Antibody mutations against a Myxococcus DsbA family protein

The target is a DsbA family protein from Myxococcus: MSPRTKRYTRKDLRLEWRPLDWDPEGASRCAECGPRHTLYVDPPARRSDLWRWGLHDGVPSQGGRGWLVTSGFMAEAGTLLQAQGMAEEAVRTLAEGLLAALNGGAR

The starting antibody Fv, with heavy and light chains each numbered sequentially, is: VH: QVQLVQSGSELKKPGASVKVSCKASEYIRYFFIINWVKQAPGQGFEWMGWISFHYGNPTYAQGFTGRFVFSLDTSVSTAYLQISSLKAEDTATYYCANQEFDDLEYWGQGTTVTVSS VL: DVVMTQTPPSLPVNPGEPASISCRSSQSDPLLLILAEYHWYLQKPGQSPQLLIYKVSNRASGVPDRFSGSGSGTDFTLKISWVEAEDVGVYFCSQYFRGTVTFGGGTKLEIK

The predicted pose of the binder on its target:
Amino acid sequence: MSPRTKRYTRKDLRLEWRPLDWDPEGASRCAECGPRHTLYVDPPARRSDLWRWGLHDGVPSQGGRGWLVTSGFMAEAGTLLQAQGMAEEAVRTLAEGLLAALNGGAR
Amino acid sequence: QVQLVQSGSELKKPGASVKVSCKASEYIRYFFIINWVKQAPGQGFEWMGWISFHYGNPTYAQGFTGRFVFSLDTSVSTAYLQISSLKAEDTATYYCANQEFDDLEYWGQGTTVTVSS
Amino acid sequence: DVVMTQTPPSLPVNPGEPASISCRSSQSDPLLLILAEYHWYLQKPGQSPQLLIYKVSNRASGVPDRFSGSGSGTDFTLKISWVEAEDVGVYFCSQYFRGTVTFGGGTKLEIK
């Protein structure tokens, strides 16, 4: 366990999270992230005791997730709120990396 | 644990059609993508594309956009690969594999299609 | 059009010895370097493939510690710290990039 694991609160979240339209009673949540991407968090499942996050190219109104752009696991076991916070941070890190790559890297 | 069970191997003549089924042992509600993969005898793998139980149209790899059709029957958690106008070069083992993320975690047992006159 | 090049195509090894298999992507596009993911599969004789390593270095469930993956950029390596008879088969790397899967040509591991 990292000695400084960030603890997210609801006020830390920047996206509007909601249940999946096609599975409102399930544990998964999604948040639209720009005009064509949606961020998902899924509860622990077959391969891991950890929440998972995934960034998809698609919006829920299309009836599904769309194709997976990238994904990851939480660094440690946690709650839905922690999974959402980490998912948003992961997307921020990805966006910063992509921007840096387009600008020719760090100066 | 997901298991993928494919239909039995088939012997076909050139010009015929074949439809391979791939049944999932459980319904994976919201991110279940079936990839199709061709392995010609003694060869490596060719990715043919994928279809999602929950997303719109199938995606076909280059070279598999013509005679190859992916379809679904979600009521029985089954994906299908149909190959029309069979050619000798279609002789191969065809695998379905599930994708929840970016890897192919579970594979069916394979269906060998043999095309000979 | 990405090509995944594996070396060697055939790898005879004595039991108990280490083995190393390399995989290289033909493209170094900045988006590919950030968004692509790399995996390893094993097809044992007469069987369907099984996932060994996902996302470069993560062992799939049930895969022994003697298997490890590493790499970055366009160059990736699968290592077996000591080979056992049950490791015989064909090893494949793969790339996932924005919905597209590309396989390497395979490496046949054999016992000498």

All structures and effects on binding described here are computed by a model, not measured.

The first variant combines heavy F31M, heavy E105D and light D29N, and predicted binding is essentially unchanged. In CDR-H1, the methionine keeps phenylalanine's contact with target R65 but loses target H56. In CDR-H3, the shorter aspartate still pairs with target R47 and adds target R46, so the losses and gains may cancel. The starting design remains the template.

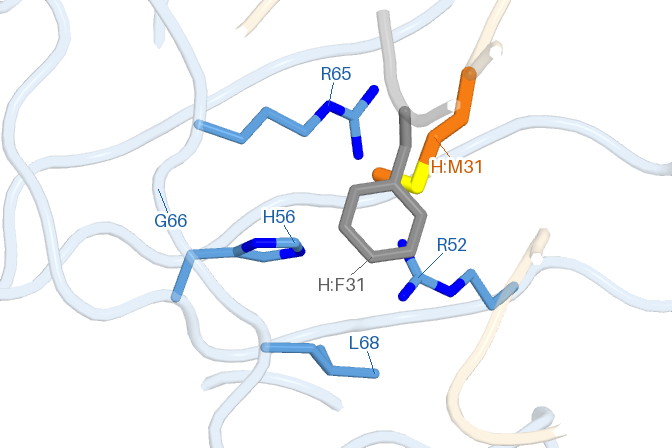
Heavy F31M near target H56 and R65, with the old side chain gray, the new one orange and target residues blue. Each close-up shows one of several predicted models, with close polar atoms joined by dashes; the discussion ignores those that don't recur across predictions.

Heavy F32K, in CDR-H1, is predicted to impair binding. The phenylalanine has no stable target contact, yet with lysine the model cannot place the antibody reliably. Lost contacts do not explain this, though an added positive charge may be unwelcome at an arginine-rich site.

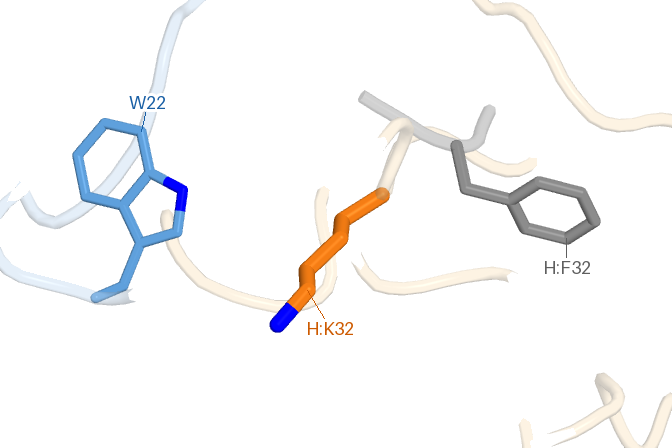
Heavy F32K with target W22.

With heavy F31R and light L31Y, I34L and L35I, predicted binding is weaker and the pose uncertain. Arginine replaces a ring lying against target H56 and R65, where it could meet charge repulsion. The light mutations reshape CDR-L1 beside target helix residues L94 and L98. Either change could be responsible.

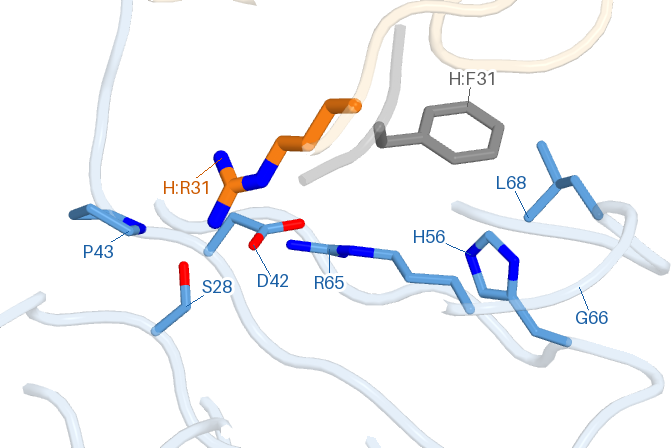
Heavy F31R, laid onto the template's pose, near target H56 and R65.

Heavy Y30W, Y55W and D103Y together with light L35Q are expected to hurt, and no dependable complex emerges. Heavy D103 loses the charge that pairs with target R47, and a polar amide replaces the light-chain leucine against target L94. Both are plausible costs, inseparable here from the bulk of the tryptophans.

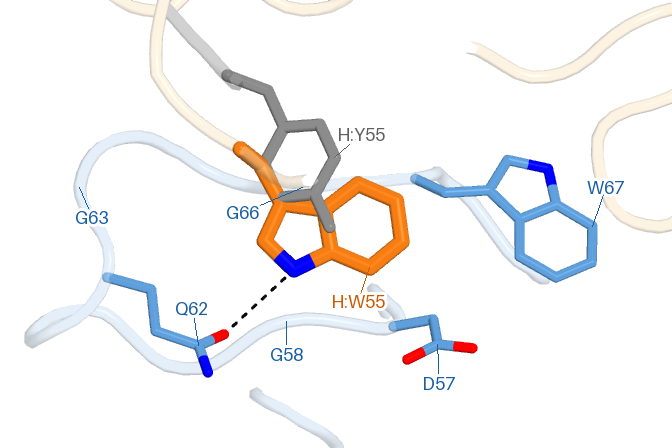
Heavy Y55W near target G63, G66 and W67.

Combining heavy Y55F, heavy Y106K and light K55R weakens predicted binding and leaves the docking unresolved. In the template, heavy Y55 rests on target G66, heavy Y106 grazes target R46, and light K55 hydrogen-bonds to the backbone of target S71. A lysine near target R46 may be repelled, but its effect is not isolated.

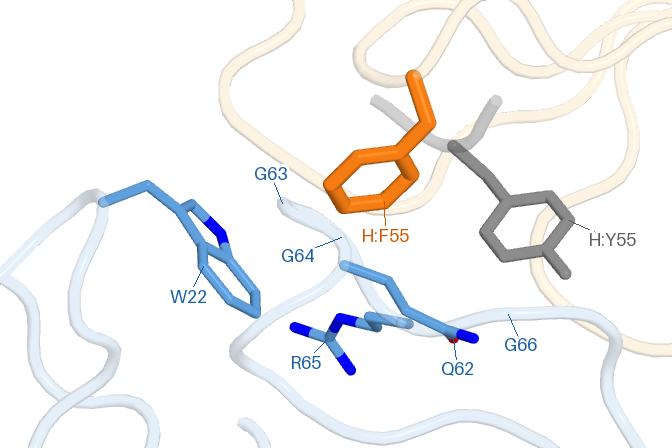
Heavy Y55F, laid onto the template's pose, near target G64, R65 and G66.

Heavy F101Y makes little difference to predicted binding and is not kept. This CDR-H3 ring still packs against target R52 but no longer against target R47. The added hydroxyl seems to be tolerated without finding a partner.

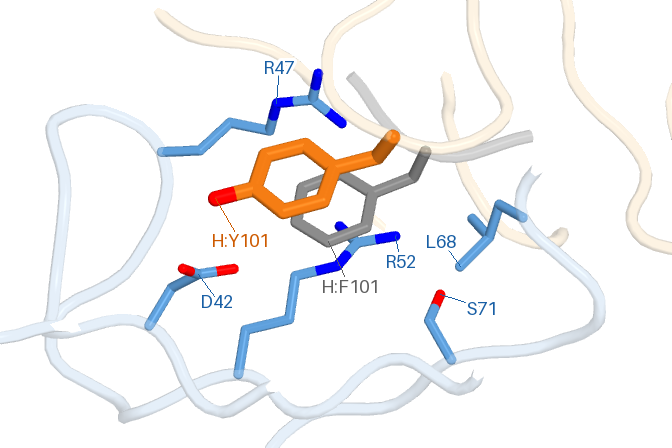
Heavy F101Y with target R47 and R52.

A variant with heavy Y30N, F101S and Y106K and light R98K is predicted to impair binding, and its placement is doubtful. Serine cannot cover target R47 and R52 as the ring at heavy 101 does, and lysine lacks the flat guanidinium that light R98 can offer target W67. Reduced packing is a reasonable but untested explanation.

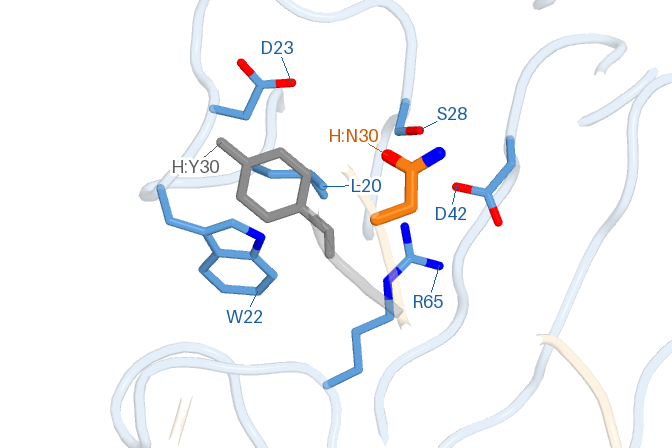
Heavy Y30N, laid onto the template's pose, near target D23 and R65.

Heavy I33Y is predicted to improve binding greatly. The CDR-H1 isoleucine makes no lasting contact, whereas tyrosine packs on target G66 and hydrogen-bonds to both its backbone and target H56. Glycine leaves the backbone exposed, which probably suits a long, flat side chain with a polar tip. Nearby, heavy Y30 gains target D42 and A45 and heavy F32 gains target R52, while heavy F31 loses its contacts. This variant becomes the template.

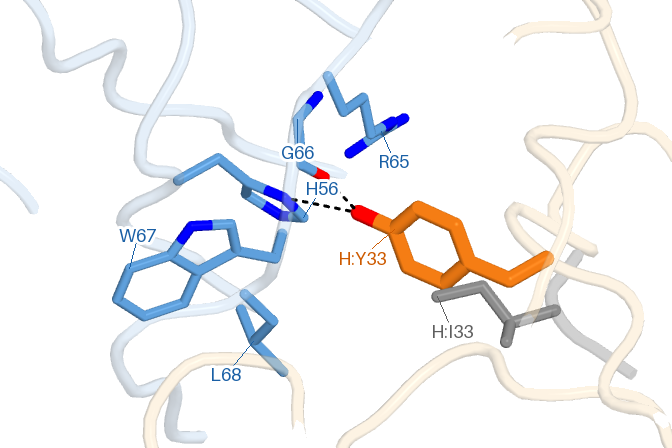
Heavy I33Y with target H56, R65 and G66.

Predicted binding is much weaker with heavy Y33E, heavy N57V and light Y54S, and the model settles on no clear pose. Heavy N57 and light Y54 only brush the target. The likeliest cause is therefore the loss of heavy Y33, whose ring and hydroxyl glutamate cannot reproduce.

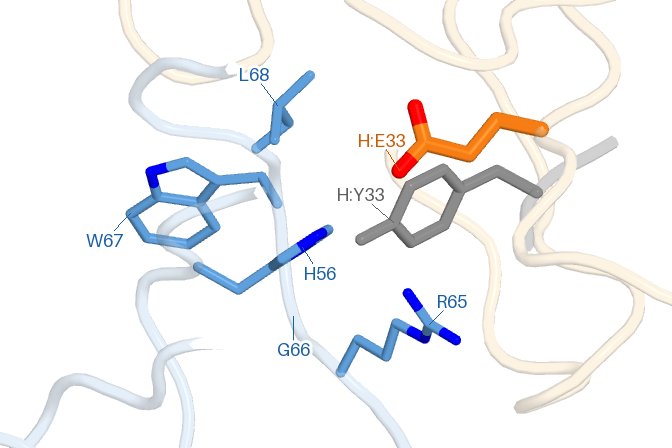
Heavy Y33E with target H56 and G66.

Light R98M, in CDR-L3, leaves predicted binding about level, so the template stands. Methionine lies against target W67 as arginine does, suggesting that this contact needs a long side chain more than a charge.

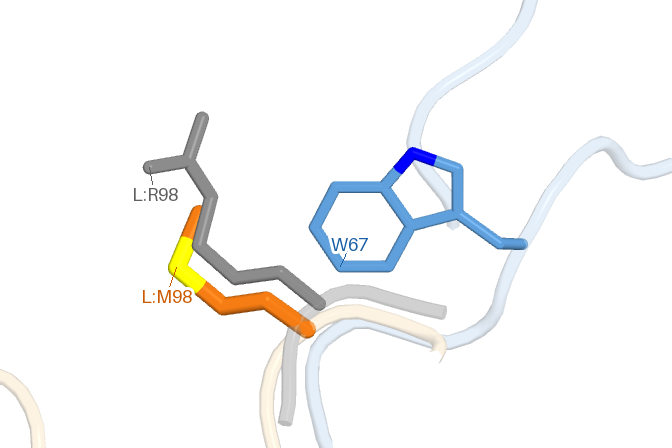
Light R98M with target W67.

Heavy R29E with light L33G and K55T is expected to hurt badly. Reversing the charge at heavy 29 removes a salt bridge to target D23, and heavy Y30 and F32 also lose packing. Threonine gives up the light chain's hydrogen bond to target S71, while glycine may loosen CDR-L1. The broken charge pair is a plausible contributor, though no mutation is tested alone.

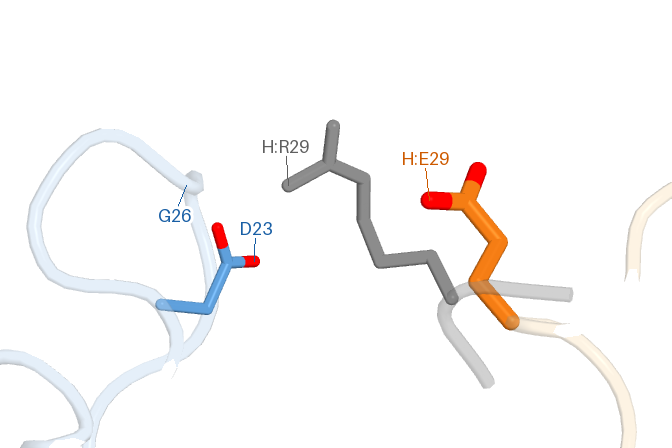
Heavy R29E with target D23 and G26.

Heavy F32K, S52D and F101W together make predicted binding much stronger. In CDR-H2, aspartate forms a salt bridge with target R65 where serine had no steady partner. Tryptophan keeps the packing on target R47, R52 and F73. Lysine pairs with target D42 but sits close to the positive charges of target R52 and R65. Since F32K alone was unfavorable in the starting design, its new surroundings, perhaps the added aspartate, appear to matter. All three mutations enter the template.

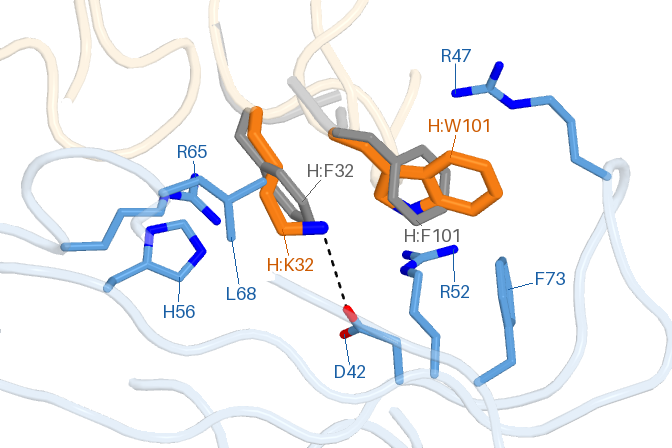
Heavy F101W and F32K with target D42, R47, R52, R65 and F73.

On this template, light R98M again has no appreciable predicted effect and is set aside. Packing on target W67 persists, supporting the view that the charge is dispensable here.

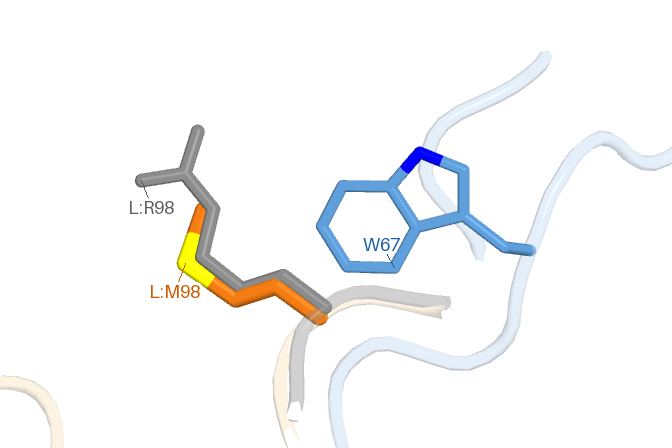
Light R98M beside target W67.

Heavy K32E, Y33L and H54S with light R98Y are predicted to impair binding severely. The antibody shifts, and although light Y98 finds target H37, D57 and V69, leucine at heavy 33 keeps none of tyrosine's contacts. Heavy E32 pairs with target R46 instead of D42, heavy 54 leaves target W22, and the salt bridges from heavy R29 and D52 disappear. The new contacts apparently cannot replace that network.

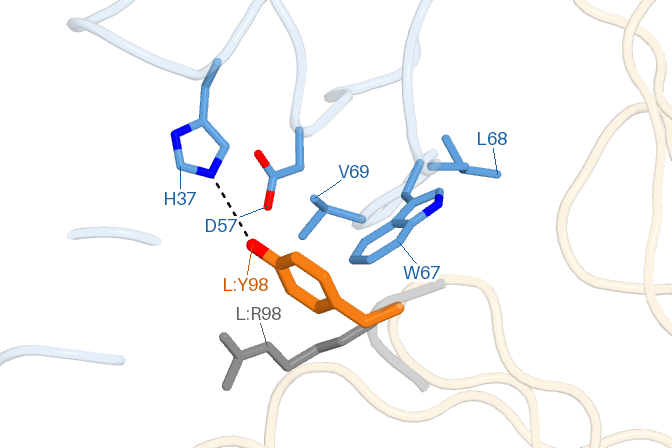
Light R98Y with target H37, D57, W67 and V69.

Heavy I28T and N57E combined with light I34L and K55P are expected to help. Light L34 covers target G97 as well as L98, and light L31 also settles on target L98, suggesting a closer nonpolar fit to the helix. Heavy T28 and light P55 make no steady contact, and heavy E57 gives up a hydrogen bond to the backbone of target G63, although its charge may suit the basic surface. The credit cannot be divided, and all four are carried forward.

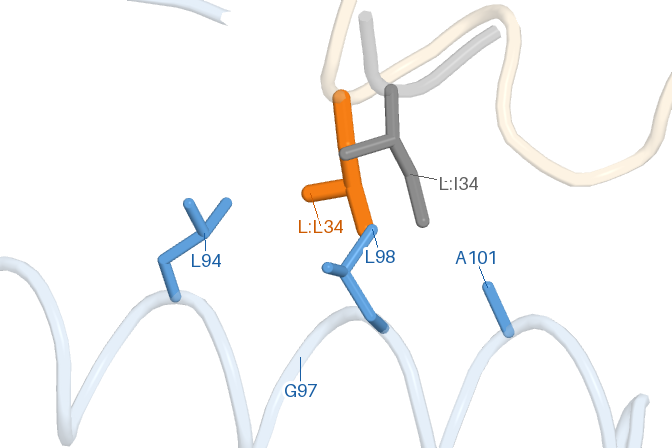
Light I34L with target L94, G97, L98 and A101.

Reverting heavy 52 by D52S sharply weakens predicted binding, and the pose is no longer well defined. Serine cannot form the salt bridge to target R65, so this single mutation shows how much the template relies on the aspartate. Earlier templates with heavy F32 tolerate serine, which suggests that the acid also offsets the charge of heavy K32.

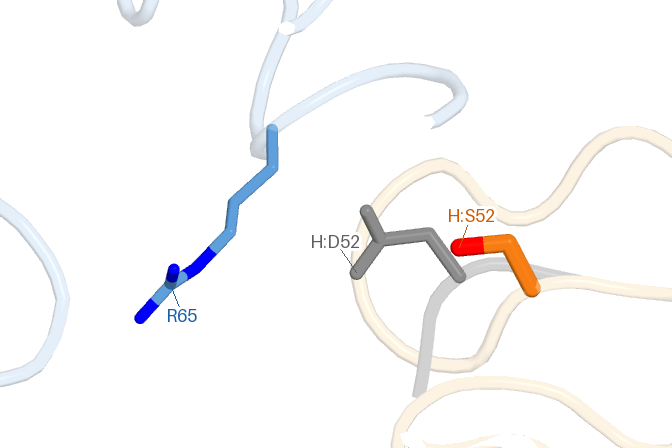
Heavy D52S with target R65.

With heavy W101F, heavy E105D and light L31V, predicted binding is weaker. Phenylalanine holds only target R52, losing R47, S48 and F73, while valine keeps target L102 but loses L98. Aspartate retains both salt bridges to target R46 and R47, so reduced packing by the smaller side chains is the likelier cost.

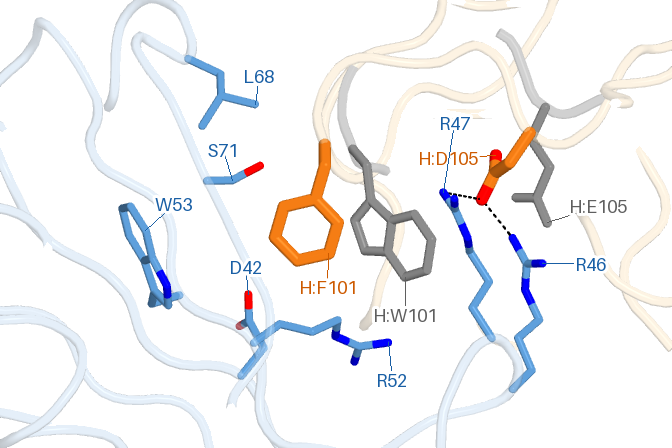
Heavy W101F and E105D with target R46, R47 and R52.

The best design carries heavy I28T, F32K, I33Y, S52D, N57E and F101W, and light I34L and K55P. It has a confidently modelled interface and is predicted to bind far better than the start: VH: QVQLVQSGSELKKPGASVKVSCKASEYTRYFKYINWVKQAPGQGFEWMGWIDFHYGEPTYAQGFTGRFVFSLDTSVSTAYLQISSLKAEDTATYYCANQEWDDLEYWGQGTTVTVSS VL: DVVMTQTPPSLPVNPGEPASISCRSSQSDPLLLLLAEYHWYLQKPGQSPQLLIYPVSNRASGVPDRFSGSGSGTDFTLKISWVEAEDVGVYFCSQYFRGTVTFGGGTKLEIK

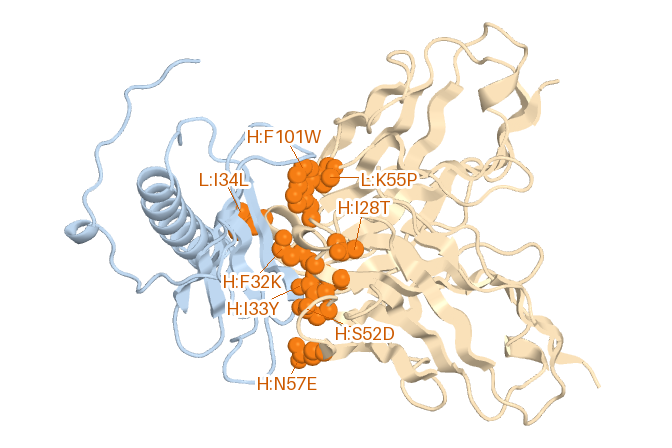
The whole final complex, with the target pale blue, the antibody pale orange and side chains that differ from the start as orange spheres.

Against this target, the predictions favor tyrosine at heavy 33, bonding to target H56 and the G66 backbone, and aspartate at heavy 52, paired with target R65. These have the clearest individual support. The preferred design also sets acids at heavy 100, 103 and 105 against target R46 and R47, and bases at heavy 29 and 32 against target D23 and D42. Packing comes from a large aromatic at heavy 101, tyrosine at heavy 55 on the loop around target R65, heavy W50 and a long side chain at light 98 on target W67, and leucines at light 31 and 34 on the helix around target L98.

The predictions disfavor lysine at heavy 32 without the acid at heavy 52. With less certainty, since the evidence comes from combined mutations, they also argue against removing the ring at heavy 33, reversing paired charges, and shrinking the side chains that cover the target's arginines and helix.